The target is the bacterial ATP synthase epsilon chain.

Target sequence: MSNVINFELVSPAAKLVSESMYMVEVPGDDGAFGVAVGHCSLVSSLRAGVVRLHKEQGTSDVREIFIAGGFADVTAESCTILAEEAIDVKDLNKESLEQHLSDLAEDLEMSEETEDKLRVQAKITLTQAKLNAVSA

Starting binder: SEEERFKRLEKKFFEYDDRLEELIKDLKDSGDDSEEVKERIESIEEFQKYAYKIYKRLLMLYMNYLKSQQ

In silico complex, binder last:
Amino acid sequence: MSNVINFELVSPAAKLVSESMYMVEVPGDDGAFGVAVGHCSLVSSLRAGVVRLHKEQGTSDVREIFIAGGFADVTAESCTILAEEAIDVKDLNKESLEQHLSDLAEDLEMSEETEDKLRVQAKITLTQAKLNAVSA
Amino acid sequence: SEEERFKRLEKKFFEYDDRLEELIKDLKDSGDDSEEVKERIESIEEFQKYAYKIYKRLLMLYMNYLKSQQ
């Protein structure tokens, strides 16, 4: 209890996590960082990547949640993540992601306007980030 | 710098809020008055309240930083 923080992960669709954690690893824009009790107060933007939840010190049972980007609001006793999209890494399907990436590559080739190309490329980048998360 | 960091974070909050407002508008313009669509709009709006609270904390932290420079 004294060595834990209150952790919440929220997306526009749902609150996915609300529980105490020993430590949480978050994918900050300037690099991944860890949050534990006593961390200085900050607000940080997050890039697409994996949030890693540690219930206990030194645990091998680490829950991994992919986020599509977002923000972290950190205090000495809490961490709240706002994520654009969040999905447990266990729920990612590698074959489906590979097919989706193939479909997006075709969409990119068929797109003609710069704005459309940028939108498709952003989806490719996100899908690749999900593939990286499930393949780690 | 802290000012550059603050401006970068602020821009990202506004950009994200703009995307959420656009999504709400698209859902309302769809002509679908189903309970499912109404609940989705409410969920997005509740999430926006969370985001606004975090933005207010960002402002408070930056204002405290500015006071510390005097």

All structures described here, and all gains, losses and ties in binding, are computed estimates rather than measurements.

## Trial 1: L61W

Binder L61, in helix 2, rests against target L42. L61W on the binder sends predicted binding down relative to the parent sequence, here the starting binder. Tryptophan finds no lasting contact, perhaps because its ring is too bulky, and the edit is dropped.

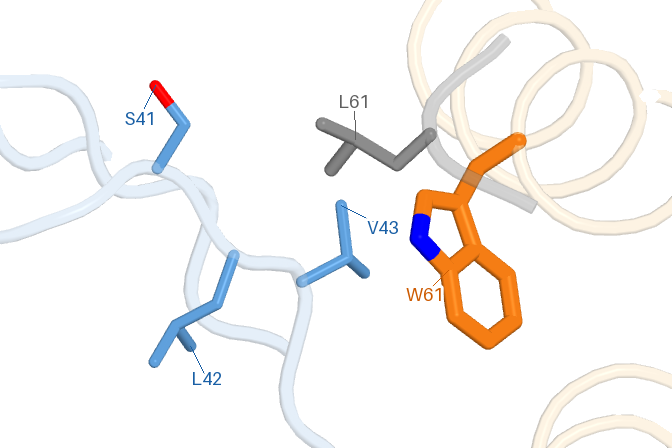
L61W near target S41, L42 and V43, with the old side chain gray, the new one orange and target residues blue. Here and below, any dashes link polar atoms that lie close in one sampled model; only those that persist from model to model count as bonds in the text.

## Trial 2: F13Y

Binder F13, in helix 1, lies against target F71. After F13Y, the binder is expected to bind more loosely. Tyrosine only grazes F71, suggesting that the added hydroxyl disturbs ring packing in this setting. The parent sequence stands.

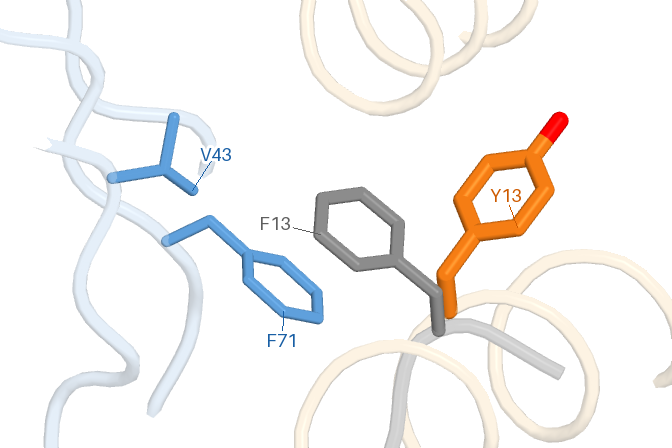
F13Y beside target V43 and F71.

## Trial 3: Y50M

Binder Y50, in helix 2, covers target V10 and L82 and hydrogen-bonds to target K15. Y50M, compared with the parent sequence, is predicted to enhance affinity. Methionine gives up the hydrogen bond but keeps the nonpolar contacts, and its flexible chain may fit these strand residues better. The edit is carried forward.

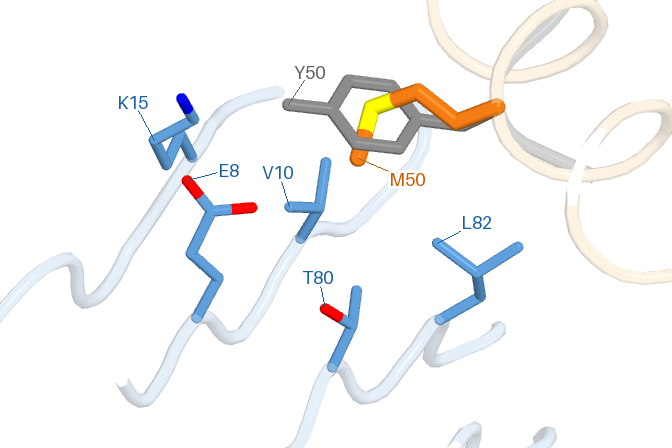
Y50M with target V10, K15 and L82.

## Trial 4: L58A

Binder L58, in helix 2, meets target V43. In the L58A variant, the binder's modelled hold on the target is stronger. Alanine still reaches V43, while binder R5 and R8 gain salt bridges to target D30 and D29, respectively. A smaller side chain may let the helices settle more favorably. The edit joins the parent sequence.

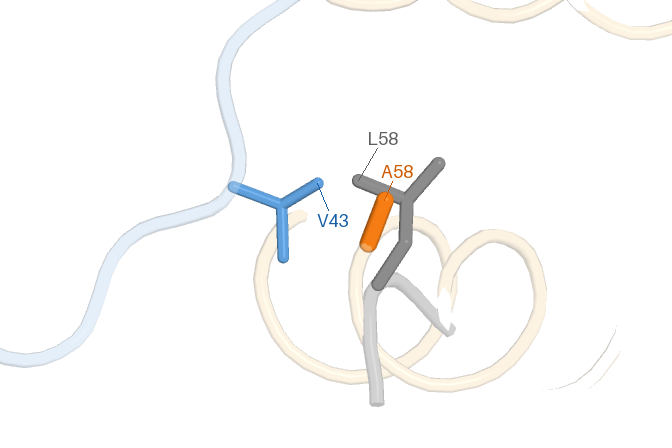
L58A opposite target V43.

## Trial 5: Y16R

Binder Y16, in helix 1, touches target A83 and E84 and hydrogen-bonds to their backbone. For the Y16R variant, predicted binding deteriorates. Arginine lies along target F71 and E84 without those hydrogen bonds or a compensating salt bridge, which may explain the loss. Y16 stays.

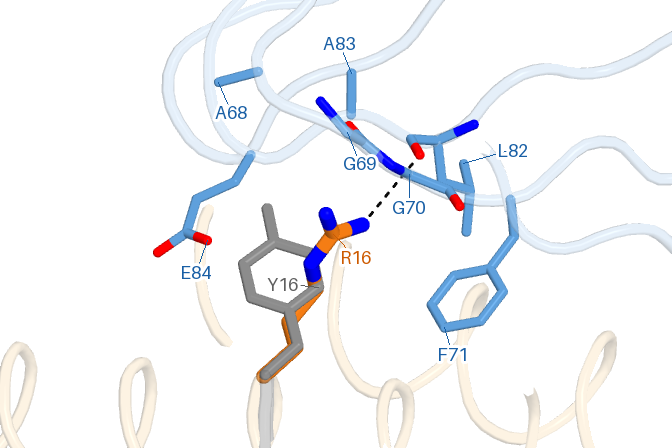
Y16R near target F71, A83 and E84.

## Trial 6: R8N+R19Y+S43E

In binder helix 1, R8 forms salt bridges with target D29 and D30, and R19 with target E84. Binder S43, in helix 2, hydrogen-bonds to the backbone of target P12. If we introduce R8N+R19Y+S43E, we expect looser binding. None of the new residues engages the target consistently. Losing positive charge near acidic loops is a plausible cause, though no edit can be singled out. All are dropped.

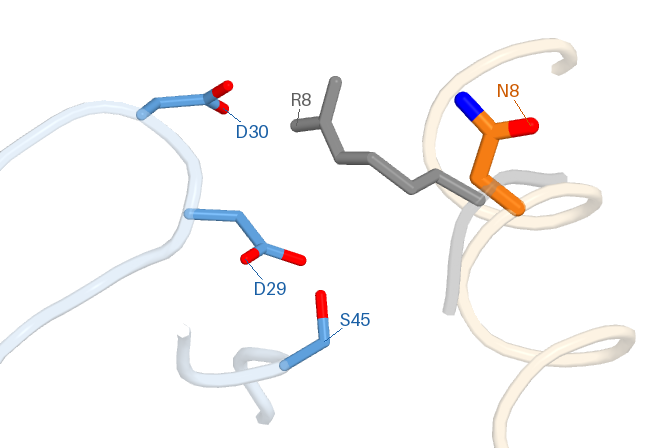
R8N with target D29, D30 and S45.

## Trial 7: L9M+L20E+F47L

In binder helix 1, L9 nestles among target V43, S44, S45 and F71, and L20 meets target P12. Binder F47, in helix 2, covers target V10, S11, P12 and L82. L9M+L20E+F47L on the binder lowers computed binding. Methionine loses target S44, glutamate leaves P12, and leucine loses S11. Thinner packing overall may be responsible, and the parent sequence stands.

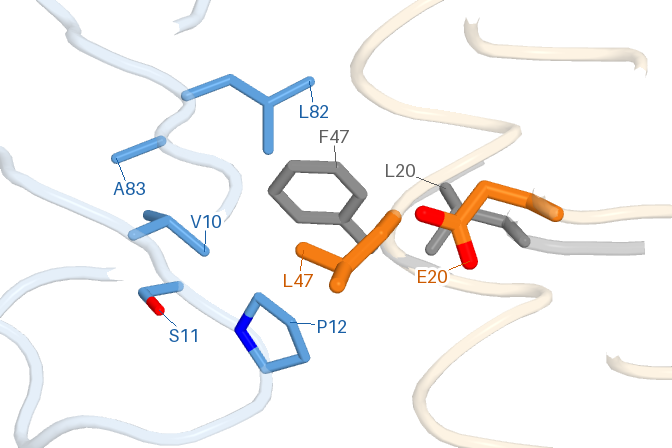
F47L and L20E around target V10, P12 and L82.

## Trial 8: Y16L+E22K+F47Y

Binder Y16 bonds to the backbone of target A83 and E84, binder F47 spans target V10 to P12 and L82, and binder E22, in helix 1, has no regular partner. After Y16L+E22K+F47Y, the binder is expected to bind as before. Leucine touches target F71 and E84 without hydrogen bonding, lysine stays unengaged, and the new tyrosine bonds to the backbone of target A83. Gains and losses may cancel, and the edits are not kept.

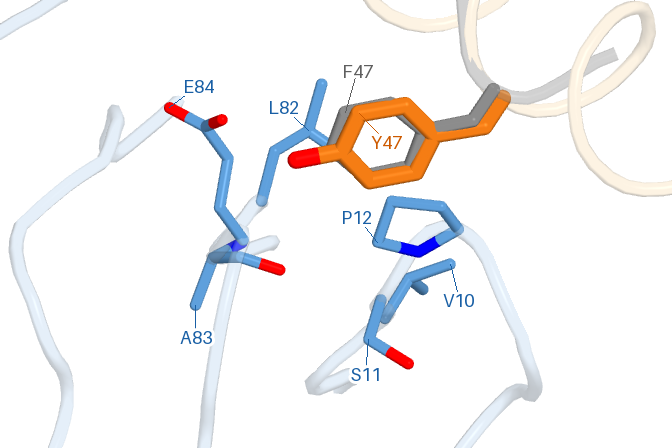
F47Y among target V10, P12, L82 and A83.

## Trial 9: F13Y+S43F+F47Y

Binder F13 contacts target F71, binder S43 bonds to target P12's backbone, and binder F47 covers target V10 to P12 and L82. F13Y+S43F+F47Y is predicted to enhance affinity over the parent sequence. Binder Y13 keeps its partner, F43 spreads across target P12, A13 and A14, and Y47 adds a hydrogen bond to target A83's backbone. Since F13Y alone fares worse, the benefit plausibly comes from one or both of the other edits, though neither is isolated. All three are carried forward.

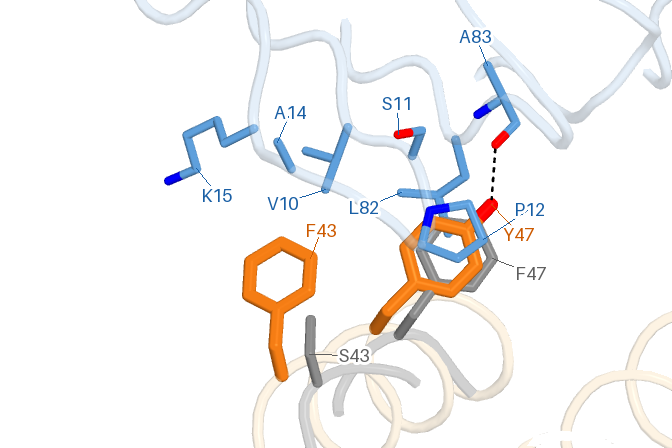
F47Y and S43F with target P12, A14, L82 and A83.

## Trial 10: R19K

Binder R19 forms a salt bridge with target E84. In the R19K variant, the predicted hold on the target is unchanged. Lysine only brushes E84, so this bridge seems to contribute little. The parent sequence keeps R19.

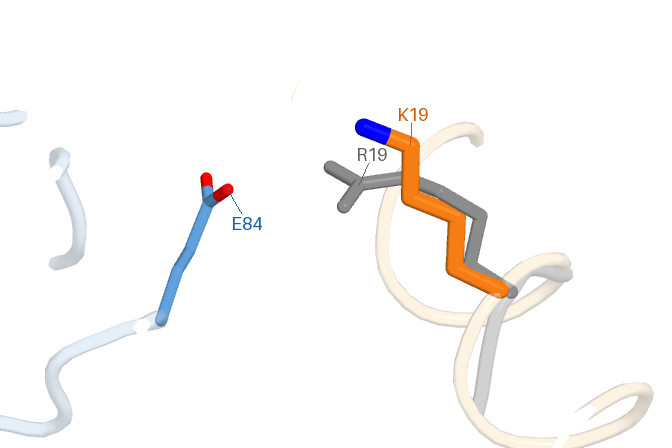
R19K beside target E84.

## Trial 11: I54M

Binder I54, in helix 2, sits against target D73 and L82. For the I54M variant, computed binding persists unchanged. Methionine also reaches target V43 and F71, but the cost of ordering a flexible chain may offset the extra contact. The edit is not kept.

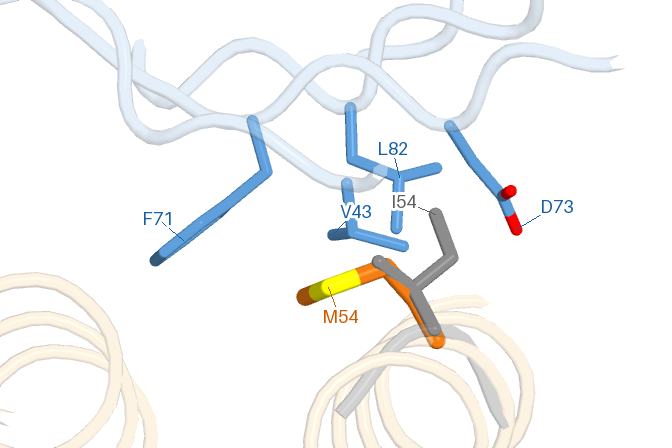
I54M among target V43, F71, D73 and L82.

## Trial 12: R40M

Binder R40, in helix 2, hydrogen-bonds to the backbone of target P12. If we introduce R40M, we expect steady binding. Methionine disengages, while binder L20 and I44 close in on target P12, possibly making up for the lost bond. R40 stays.

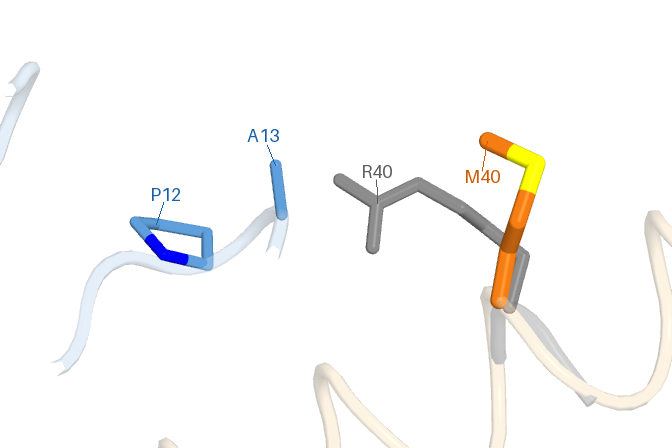
R40M near target P12 and A13.

## Trial 13: L9S

Binder L9 fits against target V43, S44, S45 and F71. L9S on the binder takes predicted binding down. Serine merely skims S45 and F71, and is probably too small and polar to fill this site. The edit is dropped.

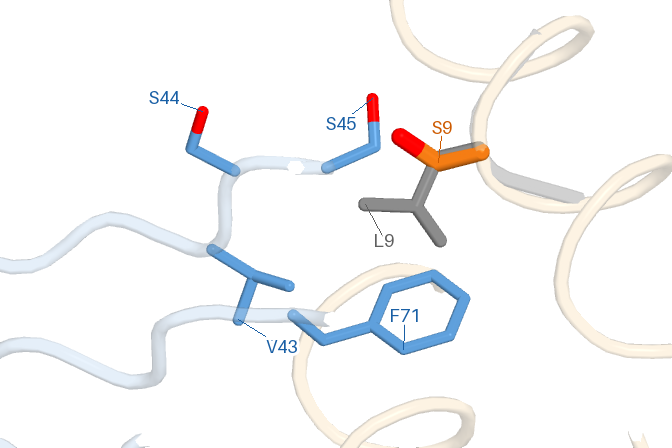
L9S with target V43, S44, S45 and F71.

## Trial 14: R8K

Binder R8 pairs with the charges of target D29 and D30. After R8K, the binder is expected to bind about as well. Lysine still touches D29 but keeps only the bridge to D30, suggesting that a positive charge is enough here. The parent sequence is retained.

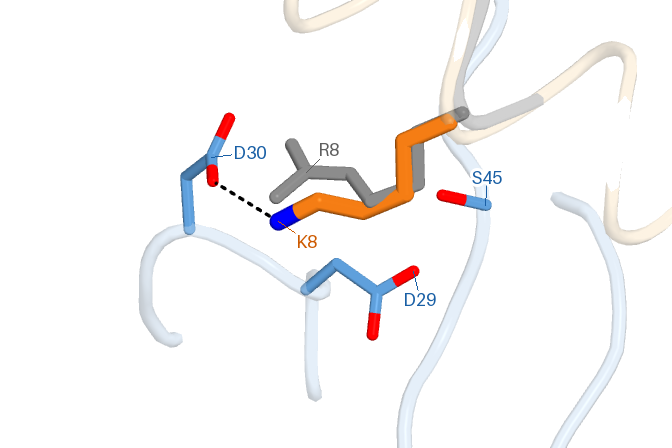
R8K near target D29, D30 and S45.

## Trial 15: A58I

Binder A58 touches target V43. A58I, compared with the parent sequence, is predicted to reduce affinity. Isoleucine keeps that contact, but binder L9 loses target V43 and binder R8 loses target D29. The added bulk may shift helix 1 out of place, and A58 stays.

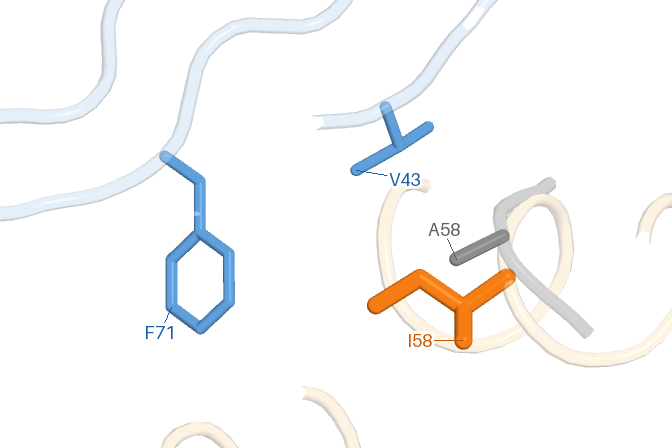
A58I beside target V43 and F71.

## Trial 16: K12R

Binder K12, in helix 1, forms a salt bridge with target D29, bonds to target L46's backbone and leans on target F71. In the K12R variant, the modelled hold is unchanged. Arginine preserves these interactions and adds a bridge to target E84, apparently of little net value. The edit is not kept.

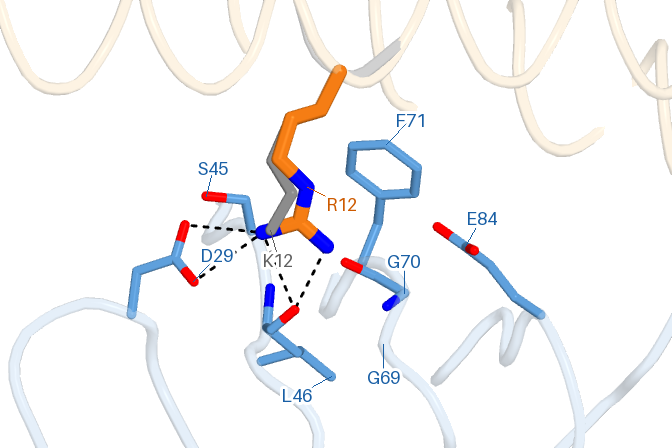
K12R with target D29, L46, F71 and E84.

## Trial 17: A58M

The methyl group of binder A58 faces target V43. For the A58M variant, predicted binding deteriorates. Methionine meets V43, but binder R8 again parts from target D29, and binder L9 from target V43. Leucine, isoleucine and methionine all trail alanine, pointing to size as the problem. The edit is dropped.

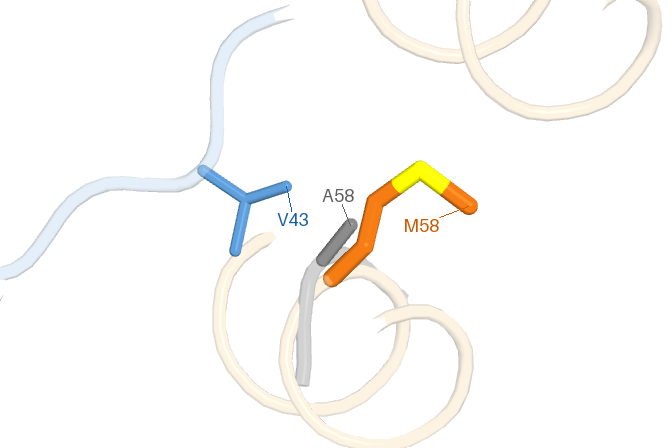
A58M opposite target V43.

## Trial 18: K12I+Y16F+I44Y

Binder K12 engages target D29, L46 and F71, binder Y16 rests on target E84, and binder I44, in helix 2, grazes target P12. If we introduce K12I+Y16F+I44Y, we expect much looser binding. Isoleucine retains only target F71, phenylalanine keeps E84, and both new rings touch P12. Losing lysine's salt bridge and backbone bond is a likely cause, though the edits' effects cannot be separated. None is kept.

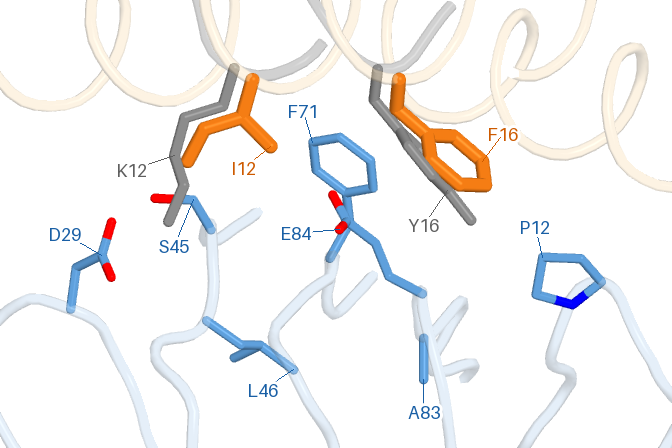
K12I and Y16F near target P12, D29, L46, F71 and E84.

## Trial 19: R8Q+L9N+A51S

Binder R8 pairs with target D29 and D30, binder L9 covers target V43 to S45 and F71, and binder A51, in helix 2, brushes target L82. R8Q+L9N+A51S on the binder sends predicted binding sharply down. Glutamine loses the salt bridges, asparagine bonds to the backbone of target V43 and S45 but leaves F71, and serine changes little. Binder Y13 also loses target F71. The new bonds probably cannot replace the lost charge and nonpolar packing, and the edits are dropped.

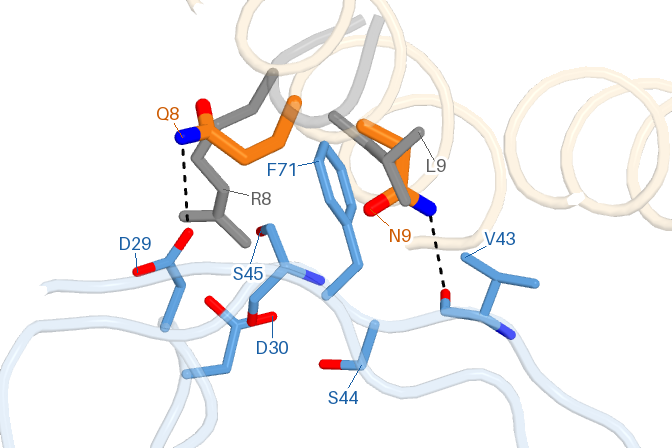
L9N and R8Q with target D29, D30, V43, S45 and F71.

## What the target wants from a binder

The best design carries F13Y+S43F+F47Y+Y50M+L58A. It is predicted to bind far better than the start, with a confidently modelled interface.

Final binder: SEEERFKRLEKKYFEYDDRLEELIKDLKDSGDDSEEVKERIEFIEEYQKMAYKIYKRALMLYMNYLKSQQ

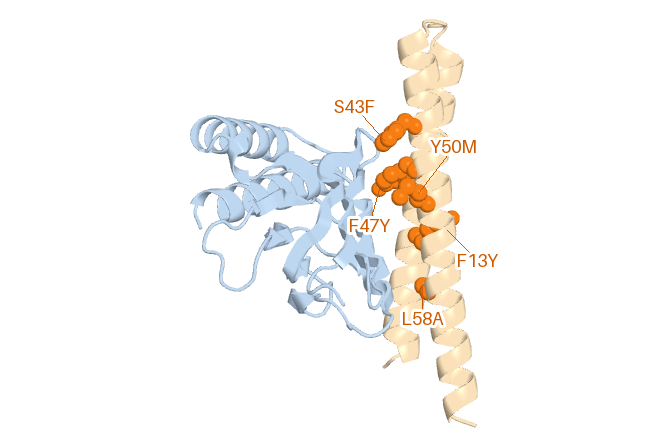
The final complex, with the target pale blue, the binder pale orange and side chains that differ from the start as orange spheres.

On binder helix 1, the predictions favor leucine at 9 and an aromatic ring at 13 against target F71, with lysine or arginine at 8 and 12 facing the target's acidic D29 and D30 loop. Tyrosine suits position 16 better than arginine.

On binder helix 2, they favor F43 and Y47 together around target P12, with the tyrosine bonding to target A83's backbone. Binder M50 and isoleucine or methionine at 54 cover target L82, a small A58 accommodates target V43, and L61 meets target L42. Binder R57 pairs with target D73 but is untested, while binder positions 19 and 40 tolerate the substitutions tried.

The predictions argue against bulk at binder position 58, tryptophan at 61, small polar residues at 9, and combinations that remove the positive charge at 8 or 12.